The target is a general secretion pathway GspH domain-containing protein from Legionella.

Target sequence, whose residues carry no prefix: MFTLLLSFYLGMNANNQLKTQLFVAQHRLTQAIHYARNQALVKHSVLILHPVEQGNWAKGMVLFKDPGEHRFSHQQEVVYEWHELGGPLTITWSGFHSQDALIFSHALGHAAANGYFSIAYQGVELGRIVINRLGRLRVVNYI

Starting antibody Fv, numbered sequentially along its heavy (H:) and light (L:) chains: VH: QITLKESGPTLVKPTQTLTLTCTFSGFSLATRPGWDSWIRQPPGKALEWLALIDHFDPNDNNPSLKSRLTVTKDTSKNQVVLTMTNMDPVDTATYYCARIEKDGAFSYWGQGTLVTVSS VL: DIQMTQSPSSLSTSVGDRVTITCRASQGISTNLAWYQQKPGKAPKLLIYEASSLQSGVASRFSGSGSGTDFTFTISSLQPEDVATYFCQQSYDYPLTFGQGTKLEIK

A model of the two together, with the target as the first chain:
Amino acid sequence: MFTLLLSFYLGMNANNQLKTQLFVAQHRLTQAIHYARNQALVKHSVLILHPVEQGNWAKGMVLFKDPGEHRFSHQQEVVYEWHELGGPLTITWSGFHSQDALIFSHALGHAAANGYFSIAYQGVELGRIVINRLGRLRVVNYI
Amino acid sequence: QITLKESGPTLVKPTQTLTLTCTFSGFSLATRPGWDSWIRQPPGKALEWLALIDHFDPNDNNPSLKSRLTVTKDTSKNQVVLTMTNMDPVDTATYYCARIEKDGAFSYWGQGTLVTVSS
Amino acid sequence: DIQMTQSPSSLSTSVGDRVTITCRASQGISTNLAWYQQKPGKAPKLLIYEASSLQSGVASRFSGSGSGTDFTFTISSLQPEDVATYFCQQSYDYPLTFGQGTKLEIK
């Protein structure tokens, strides 16, 4: 009896923490995307948003000015950095223009960064952020 | 062995509606991310992108043709469908379905189907 | 719309020659450019993506370079099977647009 109730209680708390972590990750990604888009407009430049660790955006990401290669190196002009986006989550990007990074142009009303982020825990997808070709965001939750 | 195959009518009269179906084999549209497009090529002319459908947003169409085009995806049939209204002889072309999986490049193409629009 | 202009429109050259085709965008497109080969009656085949990256299964004699507005496609040593129309495509912004093509023939 007590062991079953404790197991149920712990399971409820774990699910609530995952929902909170998902919300925080989606919020931070949304803010970063809006910031990057605005910076590309203000600077009249092409900017690249790239993860610090290849294939996992949860470890942080860097925004830098594109020298024409769409690739990050330690010699690039960094505009901003984000550290630790999602704790135990895995955050991956599937992009139309690049699977490695988001590309932001200065063209008003156009985002060269259409695609989606997938946010997962231990291989189970919790939610997404979808970016359409106009740069509009849609948040998707599966929990 | 991923393949794409276009099917539909080869002759359409002016003002009629064209419906073309792209059938995917070798993978599931429900699980594999990608951007699926319809592209046409008038005889002897450049390719023209018509429409793109991604996993979540079916409304990305060529702006010049947007009012005439509908693209839908049926993952249960592994198909993408183009509907194009008010056909005109200038719409005579070979119609391709094609797929982007990365870097904005069409790495998979169907064989194409010639659609002739005449009275 | 971003216009893609290729040069030359057609080219006739000999087996073993170096072939160069250029593509110019009406505005900067970074490296969001692909090159295709199309043989008569066939669908296009992707050769180069991201301006310079060779597609898997494509012969190493094909290469691409450039960024911004000016792009070059090169065949280092023309082979008989390379007779085709070649064209570029930008993916920087919608609508996606293609060059008008360069018809390559052997003398």
């Amino acid at each position: 009896m007590f062991t079953l109730l404790l197991s149920f209680y712990l399971g409820m708390n774990a699910n609530n923490q995952l929902k909170t972590q998902l919300f925080v990750a989606q919020h931070r990604l949304t803010q970063a995307i809006h910031y990057a888009r605005n910076q590309a407009l203000v600077k009249h430049s092409v900017l690249i948003l790239h993860p610090v660790e290849q294939g996992n955006w949860a470890k942080g990401m860097v925004l830098f000015k594109d020298p024409g290669e769409h690739r990050f190196s330690h010699q690039q002009e960094v505009v901003y950095e984000w550290h630790e986006l999602g704790g135990p989550l895995t955050i991956t990007w599937s992009g139309f223009h690049s699977q490695d990074a988001l590309i932001f142009s200065h063209a008003l009303g156009h985002a060269a960064a259409n695609g989606y982020f997938s946010i997962a825990y231990q291989g189970v997808e919790l939610g997404r952020i979808v970016i359409n070709r106009l740069g509009r965001l849609r948040v998707v939750n599966y929990i | 062995q991923i393949t794409l195959k276009e099917s539909g009518p080869t002759l359409v009269k002016p003002t009629q509606t064209l419906t073309l179906t792209c059938t995917f084999s070798g993978f599931s549209l429900a699980t594999r991310p990608g951007w699926d497009s319809w592209i046409r090529q008038p005889p002897g002319k450049a390719l023209e992108w018509l429409a793109l459908i991604d996993h979540f947003d079916p409304n990305d169409n060529n702006p010049s043709l947007k009012s005439r085009l509908t693209v839908t995806k049926d993952t249960s049939k592994n198909q993408v469908v183009l509907t194009m209204t008010n056909m005109d002889p200038v719409d005579t072309a070979t119609y391709y379905c094609a797929r982007i999986e990365k870097d904005g490049a069409f790495s998979y193409w169907g064989q194409g189907t010639l659609v002739t629009v005449s009275s | 719309d971003i216009q893609m202009t290729q040069s030359p429109s057609s080219l006739s050259t000999s087996v073993g020659d170096r072939v160069t085709i250029t593509c110019r965008a009406s505005q900067g497109i970074s490296t969001n450019l692909a090159w295709y080969q199309q043989k008569p009656g066939k669908a296009p085949k992707l050769l180069i993506y991201e301006a310079s990256s060779l597609q898997s299964g494509v012969a190493s004699r094909f290469s691409g370079s450039g960024s911004g507005t000016d792009f070059t496609f090169t065949i280092s040593s023309l082979q008989p099977e390379d007779v085709a129309t070649y064209f570029c495509q930008q993916s920087y912004d919608y609508p996606l647009t293609f060059g008008q093509g360069t018809k390559l023939e052997i003398k």

All structures and effects on binding described here are computed predictions, not measurements.

## Variant 1: H:W35S

H:W35S puts a small serine in place of H:Trp35, which rests against the target's Gly95, Phe96 and Gly115. Predicted binding is far weaker, so the starting design remains the parent. No reliable pose emerges, probably because serine cannot cover the surface that the broad indole ring does.

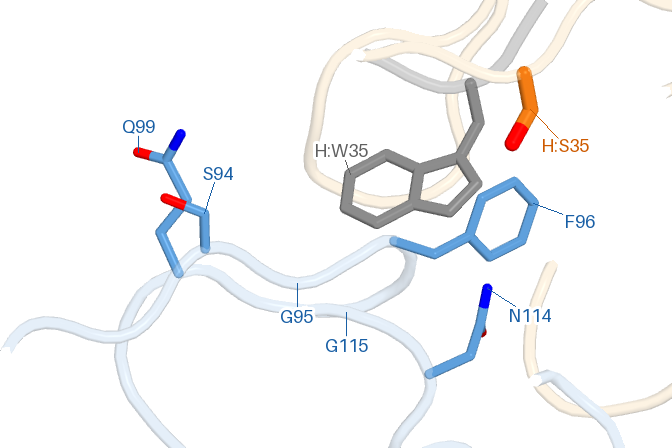
H:W35S near Gly95, Phe96 and Gly115, with the old side chain gray, the new one orange and target residues blue. Each close-up shows one of several predicted models, with close polar atoms joined by dashes; some don't hold up in repeat predictions, and the text doesn't count them.

## Variant 2: H:W35Q

H:W35Q offers the same three target residues a longer polar side chain. This is predicted to diminish binding sharply, and the pose is again uncertain. Extra reach apparently cannot replace a flat aromatic face.

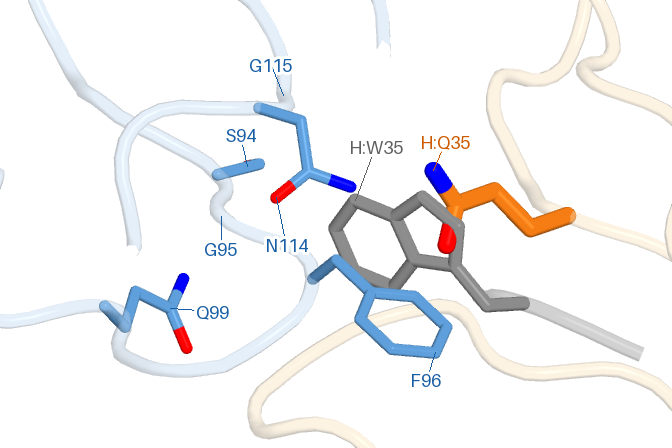
H:W35Q beside Gly95, Phe96 and Gly115.

## Variant 3: H:D103V

H:D103V replaces a CDR-H3 aspartate whose backbone hydrogen-bonds to that of Phe96. The predicted effect is positive, and this variant becomes the parent.

Valine packs against Gln99 and the pose shifts: L:Asn32 gains a hydrogen bond to the His97 backbone, while L:Ser91 loses its bond to His97 and H:Trp35 leaves Gly95. A compact, uncharged side chain may suit this loop better, though the shift could also contribute.

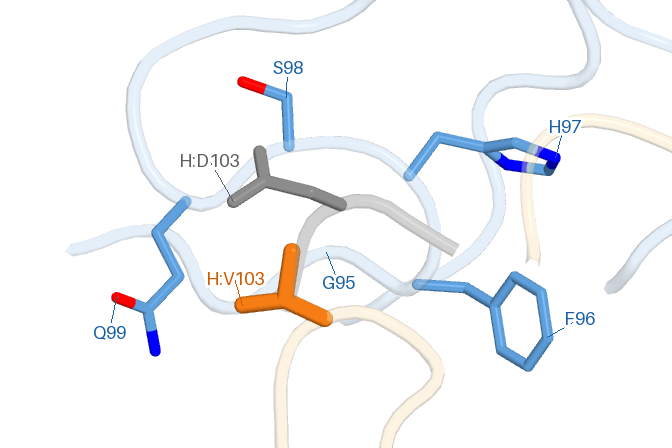
H:D103V beside Phe96, Ser98 and Gln99.

## Variant 4: H:F56S/P58E/D60E

These substitutions all lie in CDR-H2. In the parent, H:Phe56 lies against Val130 and Arg138, H:Pro58 has no lasting target contact, and H:Asp60 forms a salt bridge with Arg133. Together they are predicted to boost binding, and all three are carried forward.

H:Ser56 and H:Glu58 both meet Asn132, with the glutamate supplying a hydrogen bond that H:Asp57 gives up. H:Glu60 keeps the salt bridge, and H:Trp35 gains a hydrogen bond to Asn114. Better polar pairing may explain the gain, but no single substitution can be credited.

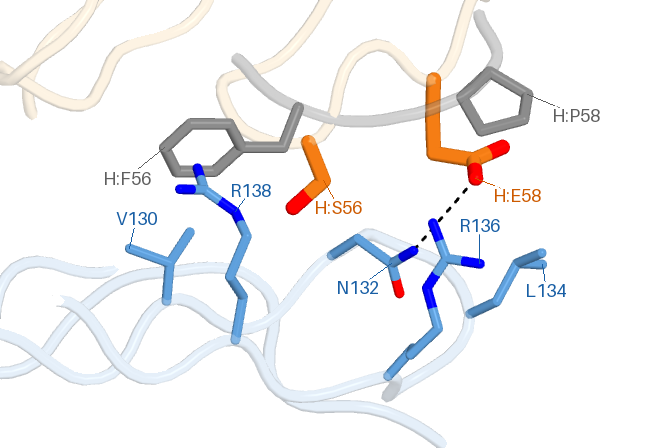
H:F56S/P58E near Val130, Asn132 and Arg138.

## Variant 5: H:P33Y/D54E/L:D93S

H:Pro33 sits against Tyr116 and Arg128. H:Asp54 only grazes Asn114, Asn132 and Arg133, as L:Asp93 does His110. With tyrosine, glutamate and serine in their places, the variant is expected to be a weaker binder, and the parent stays.

H:Tyr33 covers Gly115, Tyr116 and Val130, and H:Glu54 hydrogen-bonds to Asn114 and the Arg133 backbone. However, position 33 leaves Arg128, H:Trp35 loses its Asn114 bond and H:His55 comes off Val130. The new contacts may displace more useful ones.

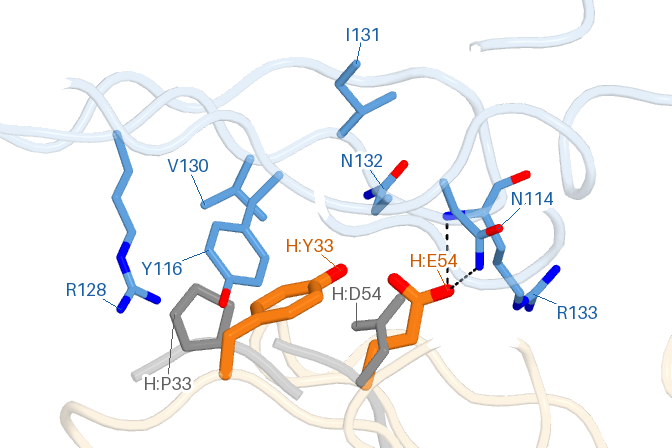
H:P33Y/D54E among Asn114, Tyr116, Arg128 and Arg133.

## Variant 6: H:G104Y

H:G104Y adds a ring where glycine pairs backbone to backbone with Phe96. It is predicted to be very harmful and is dropped. The complex cannot be modelled reliably; such a close backbone approach probably leaves no room for tyrosine.

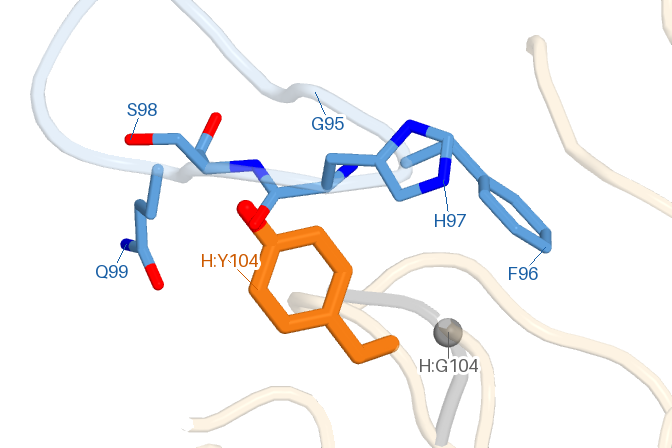
H:G104Y laid onto the parent's pose near Phe96 and His97.

## Variant 7: H:H55I/L:Y92T

H:His55 contacts Gly115 and Val130 and hydrogen-bonds to the Ile131 backbone, while L:Tyr92 bonds to His97 through its own backbone. With isoleucine and threonine at these positions, predicted binding is stronger, making this the new parent.

H:Ile55 trades the hydrogen bond for added packing against Tyr116. L:Thr92 retains its backbone bond, though L:Asn32 loses its bond to His97. Isoleucine plausibly suits the largely nonpolar patch, but neither substitution is tested alone.

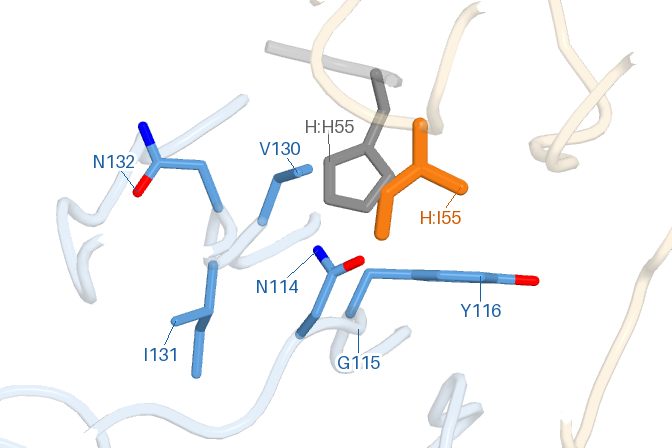
H:H55I beside Gly115, Tyr116 and Val130.

## Variant 8: H:T31D/L:S30Y/N32H

Before these substitutions, the H:Thr31 backbone bonds to Arg128, L:Ser30 has no consistent partner, and L:Asn32 brushes His97. Predicted binding is essentially unchanged, so the parent is retained.

H:Asp31 preserves the backbone bond, L:Tyr30 reaches His70, and L:His32 packs against His97 and bonds to its backbone. The contacts do not explain why these additions bring no gain.

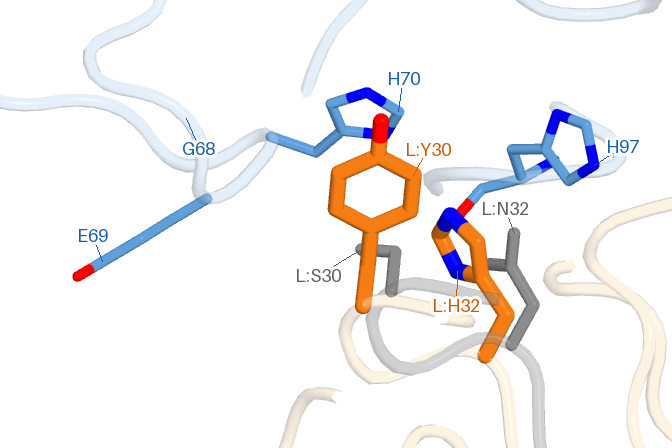
L:S30Y/N32H near His70 and His97.

## Variant 9: H:P33S

H:P33S removes the proline ring lying against Tyr116 and Arg128. The predicted effect is negative, and proline stays. Serine still touches Tyr116 and now hydrogen-bonds to Arg128. Since the tyrosine-containing variant also fares worse, proline's compact shape or its restraint on the loop may matter.

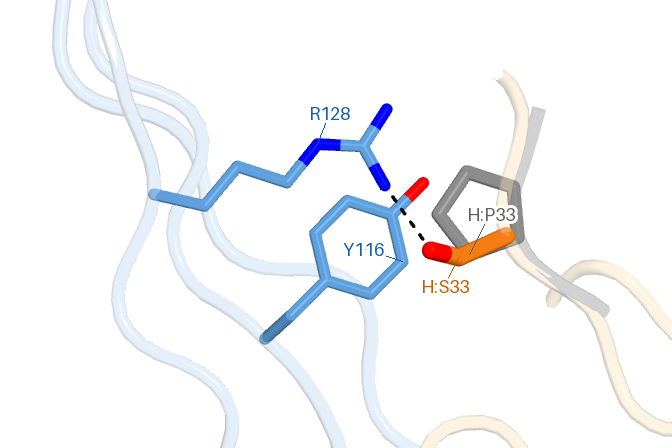
H:P33S beside Tyr116 and Arg128.

## Variant 10: H:V103Y/L:S30N/N32S

In the parent, H:Val103 nestles against Ser98 and Gln99 and shares a backbone bond with Gly95; the two light-chain residues make little or no contact. The combination is predicted to diminish binding and is set aside.

H:Tyr103 keeps the packing, but its backbone bond moves to Phe96. L:Tyr94 and L:Leu96 lose contact with Phe96, and L:Thr92 loses its His97 bond. The larger ring may unsettle the light chain's fit, although the other substitutions could share responsibility.

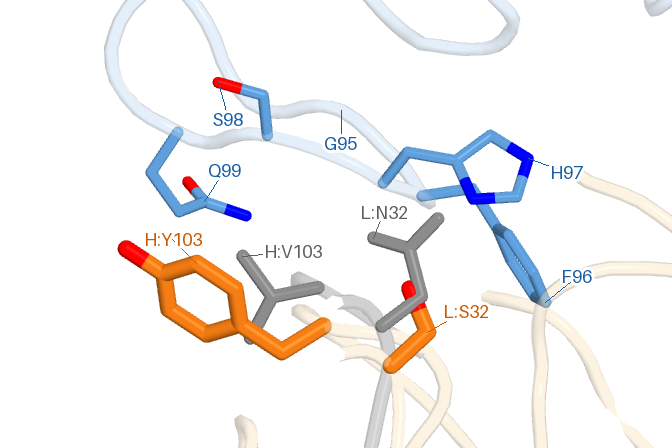
H:V103Y/L:N32S along the target segment from Gly95 to Gln99.

## Variant 11: H:I55D/S56F

H:I55D places a charge where isoleucine covers Gly115, Tyr116 and Val130, and H:S56F restores phenylalanine where serine only skims the target. Predicted binding is weaker, and neither is kept.

H:Phe56 spreads over Val130 to Asn132 and Arg136 to Arg138, but H:Asp55 retains only Val130, and H:Trp35 loses its Asn114 bond. Putting a carboxylate against a nonpolar surface may cost more than the ring returns.

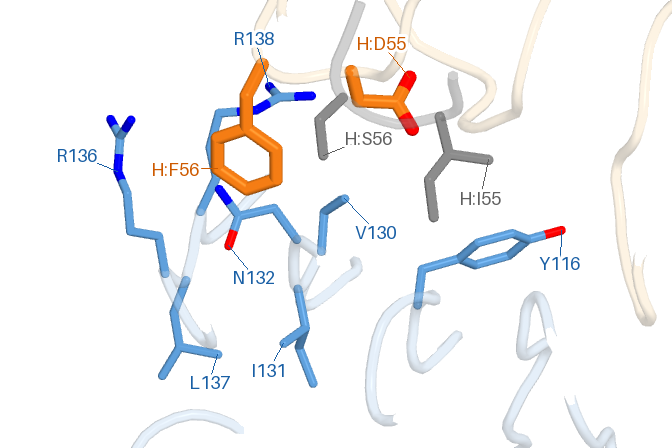
H:I55D/S56F near Tyr116, Val130, Asn132 and Arg138.

## Variant 12: H:D54L/I100M

Leucine replaces H:Asp54, which lightly touches Asn114, and methionine replaces H:Ile100, which presses on Phe96. This variant is expected to be a much weaker binder and is discarded. Without a dependable pose, the cause is unclear: either a disturbed CDR-H2 or a poorer fit around Phe96 is plausible.

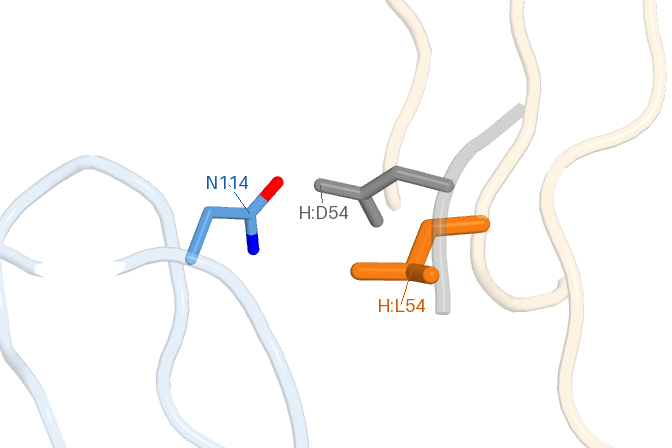
H:D54L laid onto the parent's pose beside Asn114.

## Variant 13: H:W35R/I55W/L:S30R

Of the residues substituted here, H:Trp35 contacts Phe96, Asn114 and Gly115, H:Ile55 covers Gly115, Tyr116 and Val130, and L:Ser30 lacks a stable contact. The predicted effect is strongly negative, leaving the parent in place. No trustworthy pose results. Losing tryptophan could suffice, judging by the serine and glutamine variants, though the other changes may add to the damage.

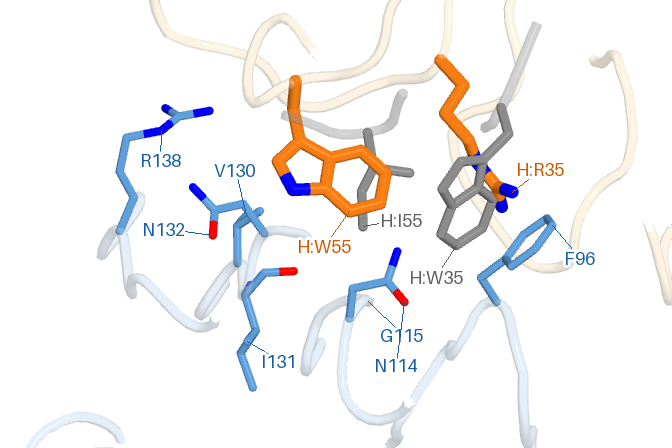
H:W35R/I55W near Phe96, Asn114, Gly115 and Val130.

## Variant 14: H:R32V

H:R32V removes a positive charge in glancing contact with Arg128. It is predicted to be harmless but offers no clear gain, so the parent stands. Valine is just as marginal a contact, and although H:Trp35 regains Gly95, the side chain at position 32 seems to contribute little.

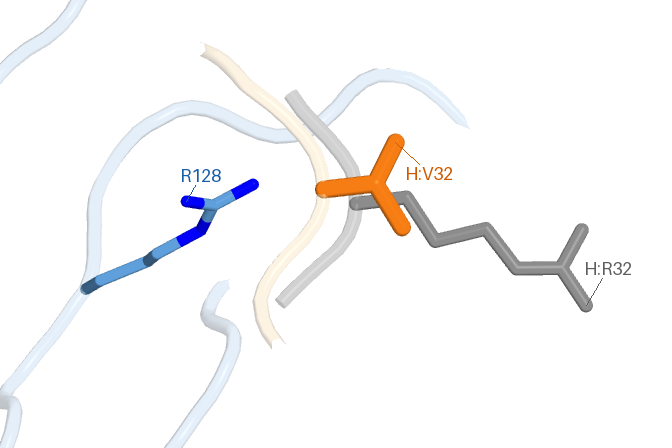
H:R32V beside Arg128.

## What the target wants

The best design is variant 7, carrying H:H55I/F56S/P58E/D60E/D103V and L:Y92T. It is predicted to bind far more strongly than the starting design.

Final sequence: VH: QITLKESGPTLVKPTQTLTLTCTFSGFSLATRPGWDSWIRQPPGKALEWLALIDISDENENNPSLKSRLTVTKDTSKNQVVLTMTNMDPVDTATYYCARIEKVGAFSYWGQGTLVTVSS VL: DIQMTQSPSSLSTSVGDRVTITCRASQGISTNLAWYQQKPGKAPKLLIYEASSLQSGVASRFSGSGSGTDFTFTISSLQPEDVATYFCQQSTDYPLTFGQGTKLEIK

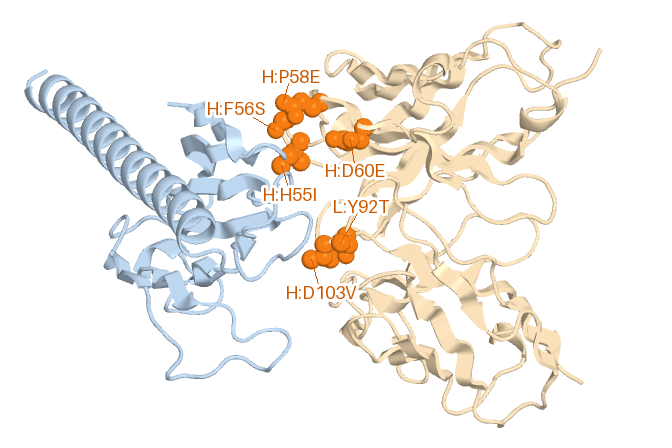
The final complex, with the target pale blue, the binder pale orange and side chains that differ from the start as orange spheres.

The predictions favor surrounding Phe96 with aromatic and aliphatic side chains: H:Trp35, H:Ile100, L:Tyr94 and L:Leu96. Backbone hydrogen bonds from H:Val103, H:Gly104, L:Ser91 and L:Thr92 hold the stretch from Gly95 to His97, with compact valine preferred at H:103 and glycine at H:104.

Around Tyr116, they favor H:Pro33 and, on evidence from combined substitutions, a nonpolar H:Ile55. Asn132 and Arg133 appear suited to polar partners, with H:Glu58 providing a hydrogen bond and H:Glu60 a salt bridge.

They argue against replacing H:Trp35 with polar residues, adding bulk at H:104 and, less certainly, placing a charge at H:55 or a large ring at H:103. Extra contacts earn no predicted benefit in themselves, so judge each by the existing packing it disturbs.